Side-chain requirements for a minibinder against a Vibrionaceae MXAN-0049 domain protein

A surface that mixes acidic groups with exposed hydrocarbon asks two things of a binder: it must cover the nonpolar side chains, and it must leave the neighbouring carboxylates either solvated or paired. The site considered here, on the Immunity MXAN-0049 protein domain-containing protein from Vibrionaceae, spreads this problem over a helical region, a stretch of strands and a C-terminal loop. The binder is a helical miniprotein of 91 residues. All structures and effects on binding described here come from computation, with no experimental measurement.

Target sequence: MSIYQIRNINRHFKVLEHDPFQRAIDAGDDALLDRLYSEPIASKGLSDVWVEESVKFTAHDNTSIKIPDISVWGSFLVLTQRAVEVLKPYIGSDGELLPIVIDDEKFQAFNVMSFGEEDKASTKHEYIDGYPAGLESLNFIESSVTDKHVFKSLMQGGNLLYCDEKLKALCNKNDLRGVYFDLDLLDVFDY

Starting binder sequence: MTVKEWEKIKELLKVVEKNKDDAEKLKAYLKKVHEEDPDLSGQAEAMYKILDAKDEEAVKKHLRRLQYVHPIFYDQYPEAYLVFKLAEKNL

Co-folded model of the target and the binder:
Amino acid sequence: MSIYQIRNINRHFKVLEHDPFQRAIDAGDDALLDRLYSEPIASKGLSDVWVEESVKFTAHDNTSIKIPDISVWGSFLVLTQRAVEVLKPYIGSDGELLPIVIDDEKFQAFNVMSFGEEDKASTKHEYIDGYPAGLESLNFIESSVTDKHVFKSLMQGGNLLYCDEKLKALCNKNDLRGVYFDLDLLDVFDY
Amino acid sequence: MTVKEWEKIKELLKVVEKNKDDAEKLKAYLKKVHEEDPDLSGQAEAMYKILDAKDEEAVKKHLRRLQYVHPIFYDQYPEAYLVFKLAEKNL
Repeated sequence: MSIYQIRNINRHFKVLEHDPFQRAIDAGDDALLDRLYSEPIASKGLSDVWVEESVKFTAHDNTSIKIPDISVWGSFLVLTQRAVEVLKPYIGSDGELLPIVIDDEKFQAFNVMSFGEEDKASTKHEYIDGYPAGLESLNFIESSVTDKHVFKSLMQGGNLLYCDEKLKALCNKNDLRGVYFDLDLLDVFDY
Repeated sequence: MTVKEWEKIKELLKVVEKNKDDAEKLKAYLKKVHEEDPDLSGQAEAMYKILDAKDEEAVKKHLRRLQYVHPIFYDQYPEAYLVFKLAEKNL
């Protein structure tokens, strides 16, 4: 069973660049800030505090001009309405859809809340001065992810998104553009 | 995390943005922050280690550390990305 990291195609597609904490900062709301900051690990859901904001896609450089059907924004997938129609039957149990308006069009921010279980024998921590500094390697226990289509790793920090072959195939079949699927589960180096 | 703590991080990131074209000045500033501010010590260390890296593997290692410490920020706070791009230019 192949597991992929979901990654933006920054050379050709715009990305959502929005400070998710700005509303809490403006209100001086420590509890809201902490909840937003903790969500990638806590995965308790945001539906009771979420506000449908109006935001914009931005370009990383002068070739990043296309609007993605699917893209990564932190621990969220940002989805067009067409992408939601295709993907919701498969990923719907892996998180929650939260409304967002981007460039005056309705999108959904899918908060990924599922976790795969890491294989402790083959997943290795990286340490600096005795403190955790991320992972040197990552492998999932296959049986822990057979019924999940998009998920995270607590040992990684809950901030990279992983998927199975079914999600990759469904995106390709339906021409959902914006991301590529990387067998390197820990690479963050892209431009 | 509190609003005040986050505001300190945002201030650090503003200095990074302001000095994005001068890697040696930025590295000196980040070393000073690492030594003097316990609240920002980890972020500053990761950033100056990225800028001081001698090869691509060292850059990748410290970039993974930075993302682990502030994972949502790599894609959403281009100042950290600028530290990475500046390091890439010096390799």

In the starting model, binder helix 1 sets V3 and W6 against the target patch formed by F21, I25 and L33. Binder helix 4 runs between the target strands around I128 and the loop bearing V188 and F189, while helices 5 and 6 add further contacts. Each round mutates the working design, meaning the best-ranked sequence so far, and is judged against it.

Round 1 makes R64I, which ranks far worse. In the starting design, R64 on helix 4 rests against target L186, whereas the variant cannot be placed on the target with confidence. A short, β-branched side chain may lack the reach or charge that suits these acidic surroundings, although no reliable structure is available to confirm this.

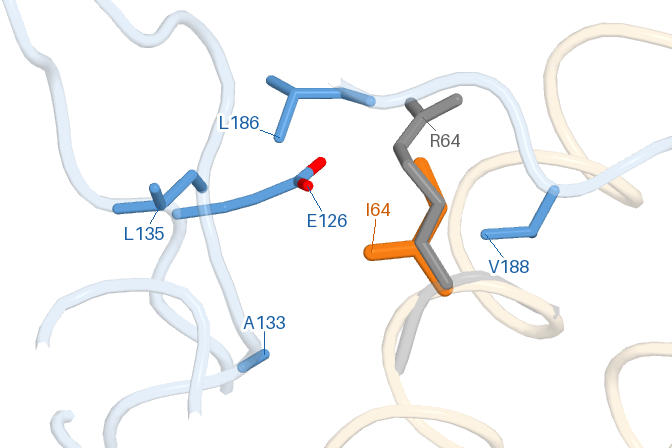
R64I laid onto the earlier pose near target E126, L186 and V188, with the old side chain in gray, the new one in orange and target residues in blue. Each close-up shows one of several predicted models, with close polar atoms joined by dashes; a bond that most other predictions lack is treated as absent in the text.

In round 2, E56V+R64L is predicted to be strongly deleterious. Binder E56 normally lies against target F189 and R64 against target L186, and again the variant has no dependable binding mode. Leucine suits a helix better than isoleucine does, so the result hints that position 64 needs more than a helix-friendly hydrophobe. E56V may share the blame, however.

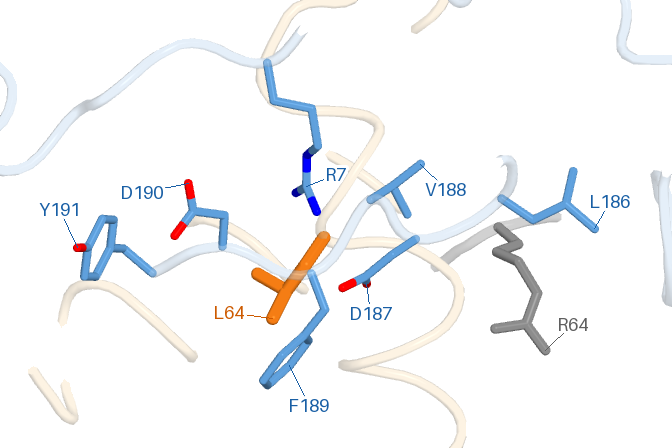
R64L laid onto the earlier pose, beside target R7 and the loop from L186 to Y191.

V69Q+Q76Y, in round 3, ranks better. Binder V69 only grazes target Y37, while the longer, polar glutamine forms a hydrogen bond to the backbone of target P132. At loop position 76, tyrosine keeps the glutamine's contacts with target P20 and W73 and extends them to F21 and G74, as a broad ring might be expected to do among proline and aromatic residues. Either mutation could account for the gain, and both enter the working design.

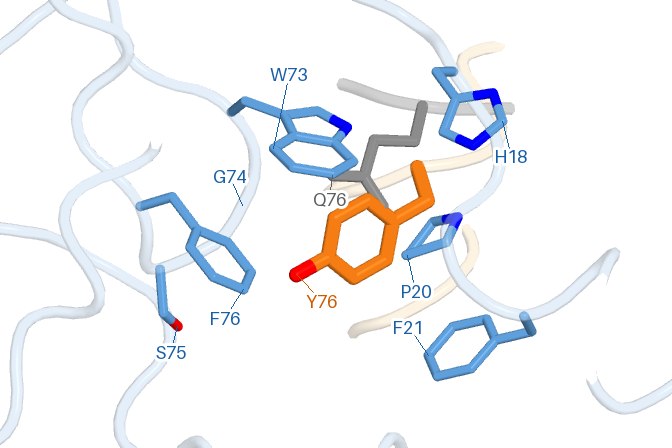
Q76Y among target P20, F21, W73 and G74.

Round 4 tests K61R+R64P, and the pair ranks far worse. In the working design, K61 touches target I128 and R64 now forms a salt bridge with target E126, but the mutant complex is too uncertain to interpret. Proline removes that charge and interrupts the backbone hydrogen bonding of helix 4, making it a likelier cause than the conservative K61R.

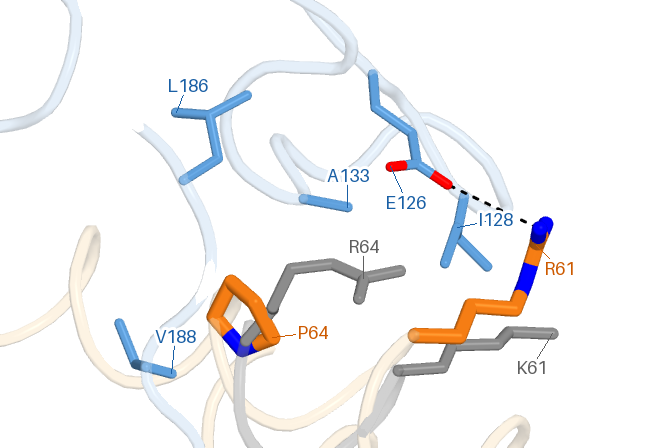
K61R+R64P with target E126, I128 and L186.

The Y68F mutation of round 5 is predicted to be neutral. On helix 4, either ring lies over target P132, A133 and G134, and phenylalanine also reaches target Q156. The hydroxyl therefore appears dispensable, but with no clear advantage to removing it, Y68 stays.

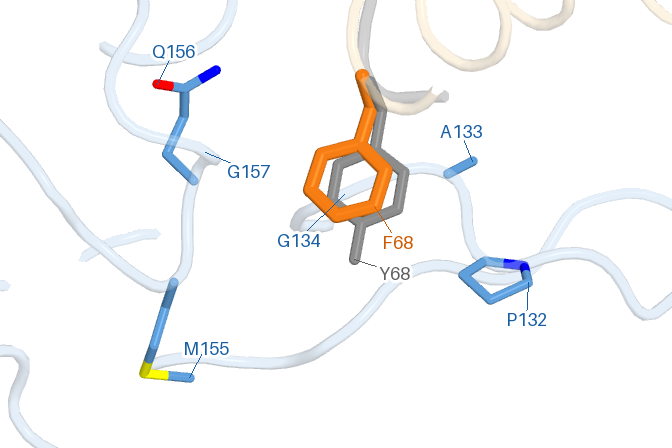
Y68F beside target P132, A133, G134 and Q156.

Round 6 introduces V3N, with a strongly deleterious predicted effect. At the start of helix 1, V3 fits against target I25, G28 and D30, and its backbone forms a hydrogen bond to D30. With asparagine, no trustworthy pose emerges. The two side chains are similar in size, which points to polarity: an amide is probably costly to desolvate where valine offers methyl groups to target I25.

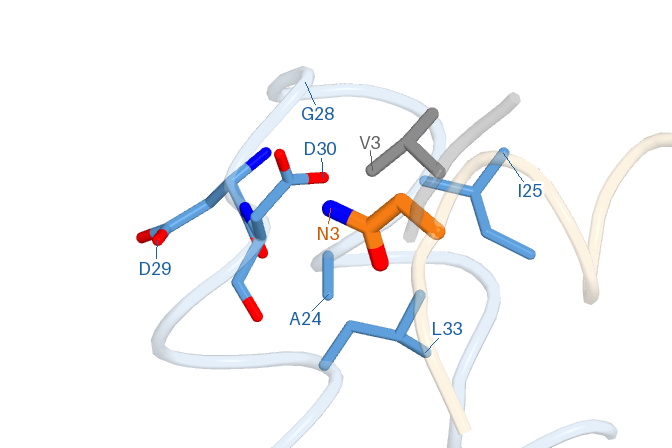
V3N laid onto the earlier pose, with target I25, G28, D30 and L33.

In round 7, Y68I+Y76V ranks worse. Binder I68 retains target A133 and G134 but gives up P132, and V76 keeps only P20 of the target residues that the tyrosine covers. The hydrogen bond from binder Q69 to target P132 also disappears. Compact branched side chains seem unable to replace the area of the rings, though the cost cannot be divided between the two positions.

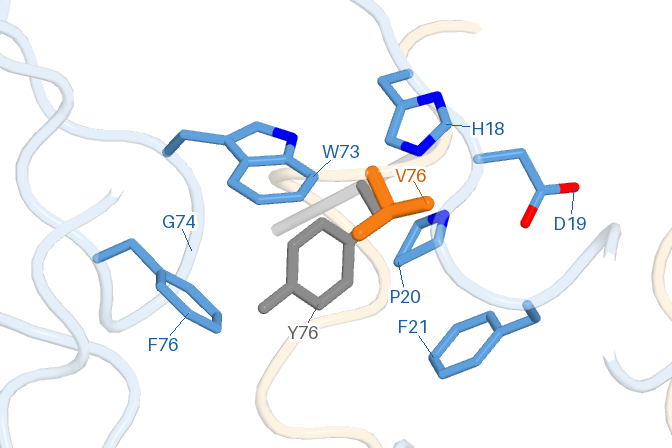
Y76V with target P20, F21, W73 and G74.

T2W, the mutation in round 8, is predicted to be deleterious. In the binder's N-terminal loop, T2 sits against target D30, whereas tryptophan moves to target F21, L33 and Y37. These new hydrophobic contacts come with the loss of binder V3's contacts with target G28 and D30, including the backbone hydrogen bond. The indole plausibly displaces a neighbour whose placement matters more than the added packing.

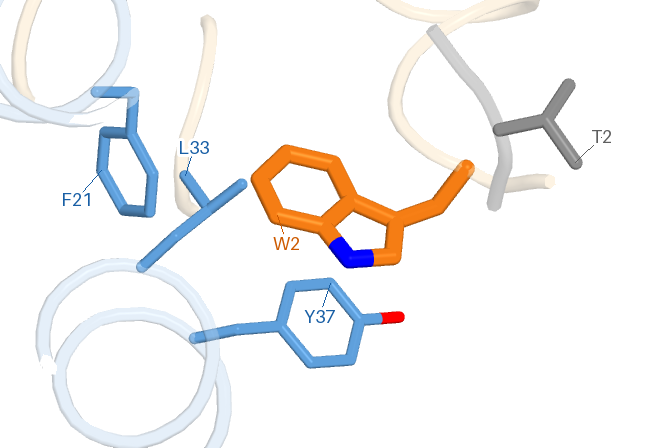
T2W near target F21, L33 and Y37, with the old binder laid onto the new pose.

Round 9 makes K10Y, which is predicted to be beneficial. On helix 1, lysine forms a salt bridge with target D19 and a hydrogen bond with target Q22. Tyrosine still engages D19, now through a hydrogen bond, and lays its ring against target Q22 and I25. Satisfying the carboxylate while covering nonpolar surface appears to outweigh the lost charge pair, and Y10 is carried forward.

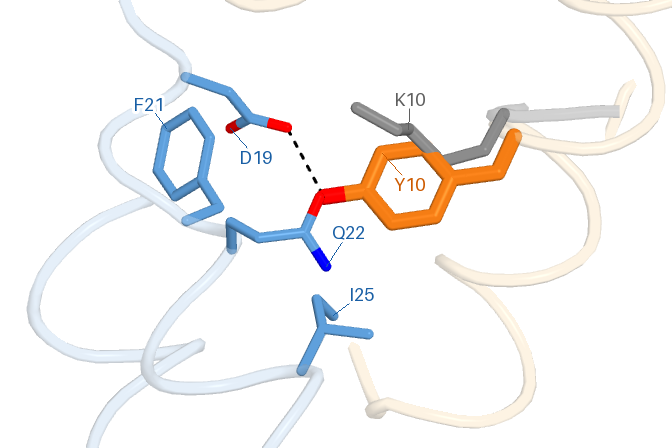
K10Y with target D19, F21, Q22 and I25.

With T2N+Y10K in round 10, the design ranks worse. Binder N2 touches target D30 as threonine does, while K10 recovers its polar contacts with target D19 and Q22 at the expense of the ring's packing. The result agrees with the preference for tyrosine in the previous round, although a contribution from T2N cannot be excluded.

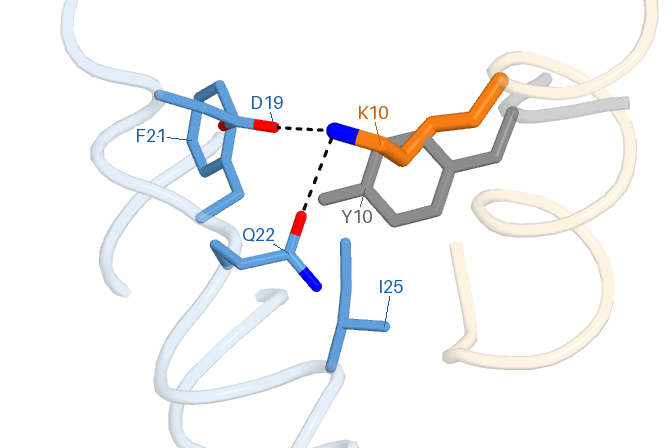
Y10K with target D19, F21, Q22 and I25.

Round 11 combines T2S+E7K and leaves the ranking essentially unchanged. Binder S2 barely reaches target D30 and L33, while K7 on helix 1 settles against target I25, which the glutamate only brushes. Both mutations may be unimportant, or their effects may cancel. Neither is retained.

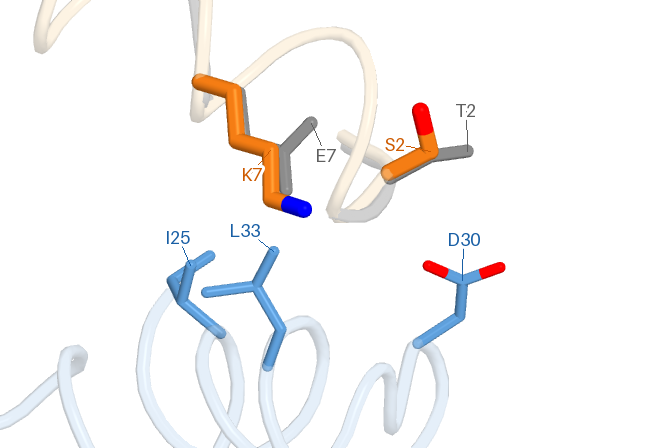
T2S+E7K near target I25, D30 and L33.

In round 12, Q67L ranks better. This helix 4 position gives up a hydrogen bond to target N159 and keeps its contact with target V188. Nearby, binder R64 gains contact with target F189, and binder Y74 trades a hydrogen bond to the V188 backbone for packing against target L160. Leucine probably suits this nonpolar neighbourhood better than an amide whose hydrogen bond must repay the cost of shedding water. L67 joins the working design.

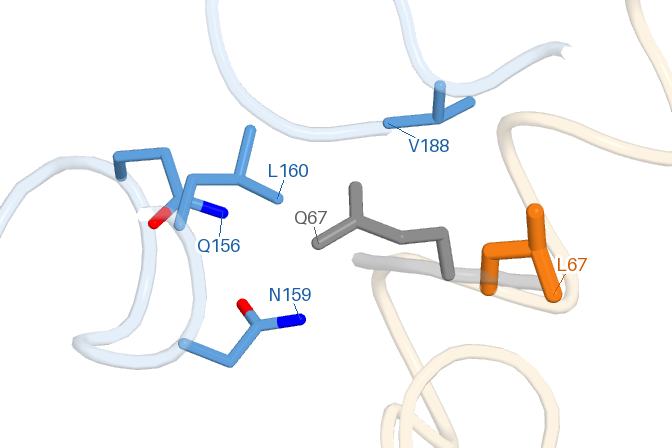
Q67L among target Q156, N159, L160 and V188.

The K60V mutation of round 13 is predicted to be strongly deleterious. Both side chains touch target F189, so the local contacts do not explain the size of the loss. Elsewhere, hydrogen bonds vanish between binder D75 and target N159 and between binder Y81 and the target V188 backbone. Valine's shorter reach or lower helix propensity may alter how helix 4 sits, but this is conjecture.

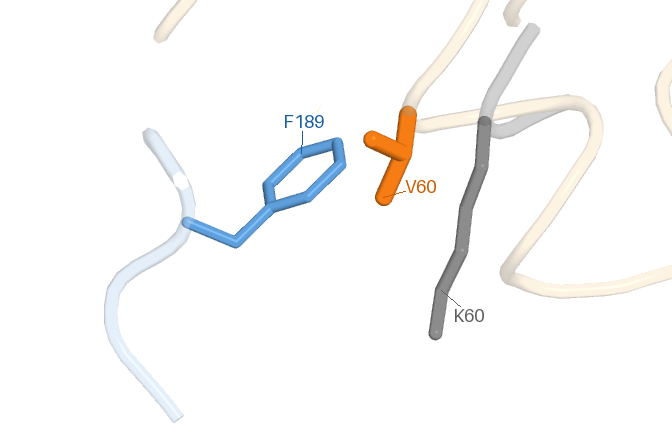
K60V beside target F189.

Round 14 brings Y74V+P78N, which ranks far worse. On helix 5, Y74 lies against target L160 and V188, whereas valine makes no lasting contact with the target. On helix 6, N78 keeps the proline's contact with target E17 and adds a hydrogen bond to it. The lost aromatic packing is the more visible explanation, although removing proline could also loosen the start of helix 6.

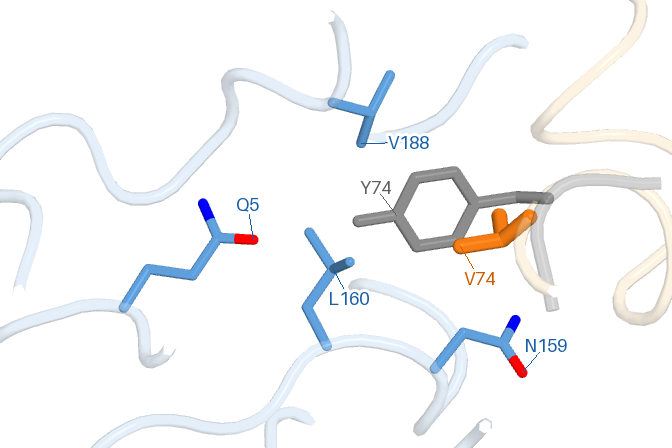
Y74V with target N159, L160 and V188.

A58R+L63F, in round 15, is predicted to be beneficial. Binder A58 has no persistent partner, but arginine reaches target D129 to form a salt bridge. Binder F63 covers both V188 and F189 of the target, where leucine meets only F189. Between and beside them, binder K61 and H62 gain contacts with target E126 and I128, respectively, and R64 bonds to the target L186 backbone. Helix 4 thus seems better seated as a whole. Both mutations are kept, with their separate contributions unresolved.

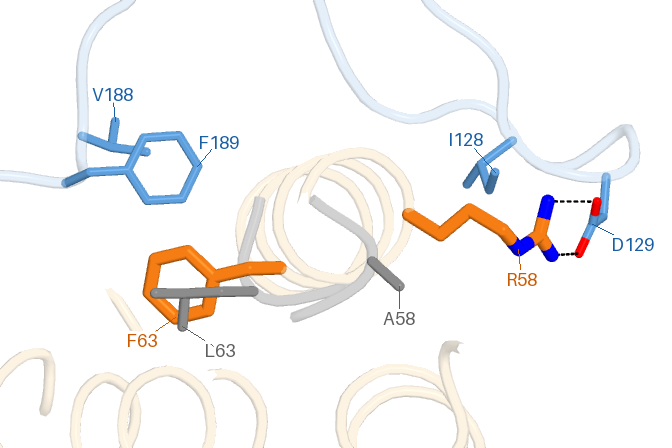
A58R+L63F with target I128, D129, V188 and F189.

Round 16 tests E7R, and its predicted effect is neutral. The binder's glutamate scarcely meets target I25, while arginine forms a hydrogen bond to that residue's backbone. Such a bond, probably exposed to competing water, may be worth little, and E7 remains.

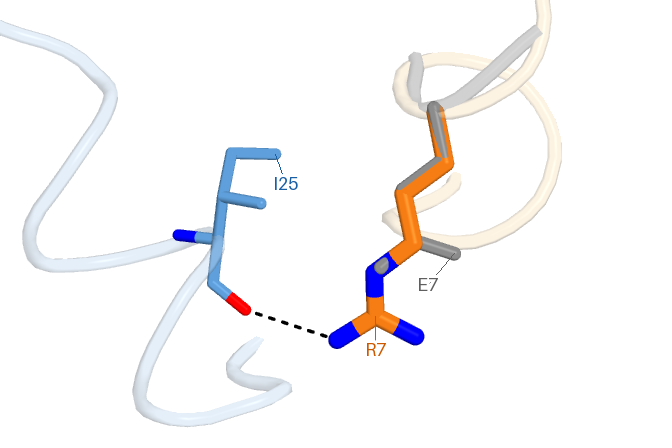
E7R beside target I25.

The best design overall is the one from round 15, which carries K10Y+A58R+L63F+Q67L+V69Q+Q76Y and ranks far better than the start, with a confidently predicted interface.

Final binder sequence: MTVKEWEKIYELLKVVEKNKDDAEKLKAYLKKVHEEDPDLSGQAEAMYKILDAKDEERVKKHFRRLLYQHPIFYDYYPEAYLVFKLAEKNL

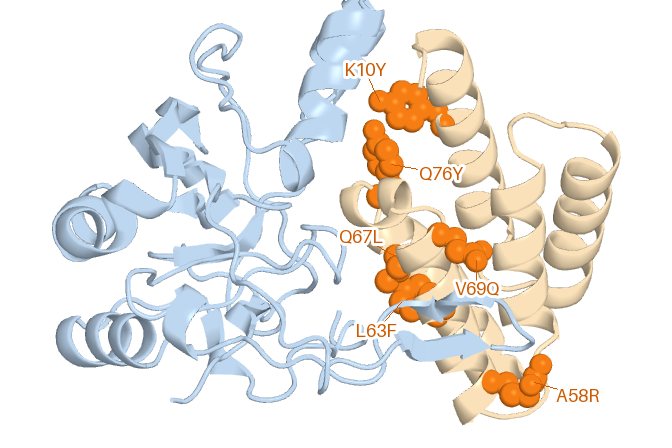
The whole final complex, with the target in pale blue, the binder in pale orange and side chains that differ from the start as orange spheres.

Taken together, the predictions favor a binder that covers the target's nonpolar patches and places long polar side chains at their acidic borders. On helix 1, this means a small hydrophobe at position 3 and tyrosine at position 10, where it serves both target D19 and I25. Binder W6 lies on the same patch, though it is never varied. On helix 4, the favored combination sets F63 and L67 against the target's V188 and F189 region, R58 opposite target D129, and an aromatic ring at 68 with Q69 beside target P132, while keeping the long basic residues K60 and R64. Tyrosines are favored at binder positions 74 and 76, although the evidence comes from paired mutations and their modelled partners shift, with Y76 facing target D19 in the final complex.

The predictions disfavor a polar amide at binder position 3, a bulky ring at 2, valine at 60, and aliphatic residues or proline at 64, as well as variants that exchange the rings at 68, 74 or 76 for small branched side chains. They are largely indifferent to the hydroxyl at 68 and the charge at 7. An added hydrogen bond or hydrophobic contact does not by itself improve predicted binding, and the favored designs match each side chain to its surroundings while preserving the placement of helices 1 and 4.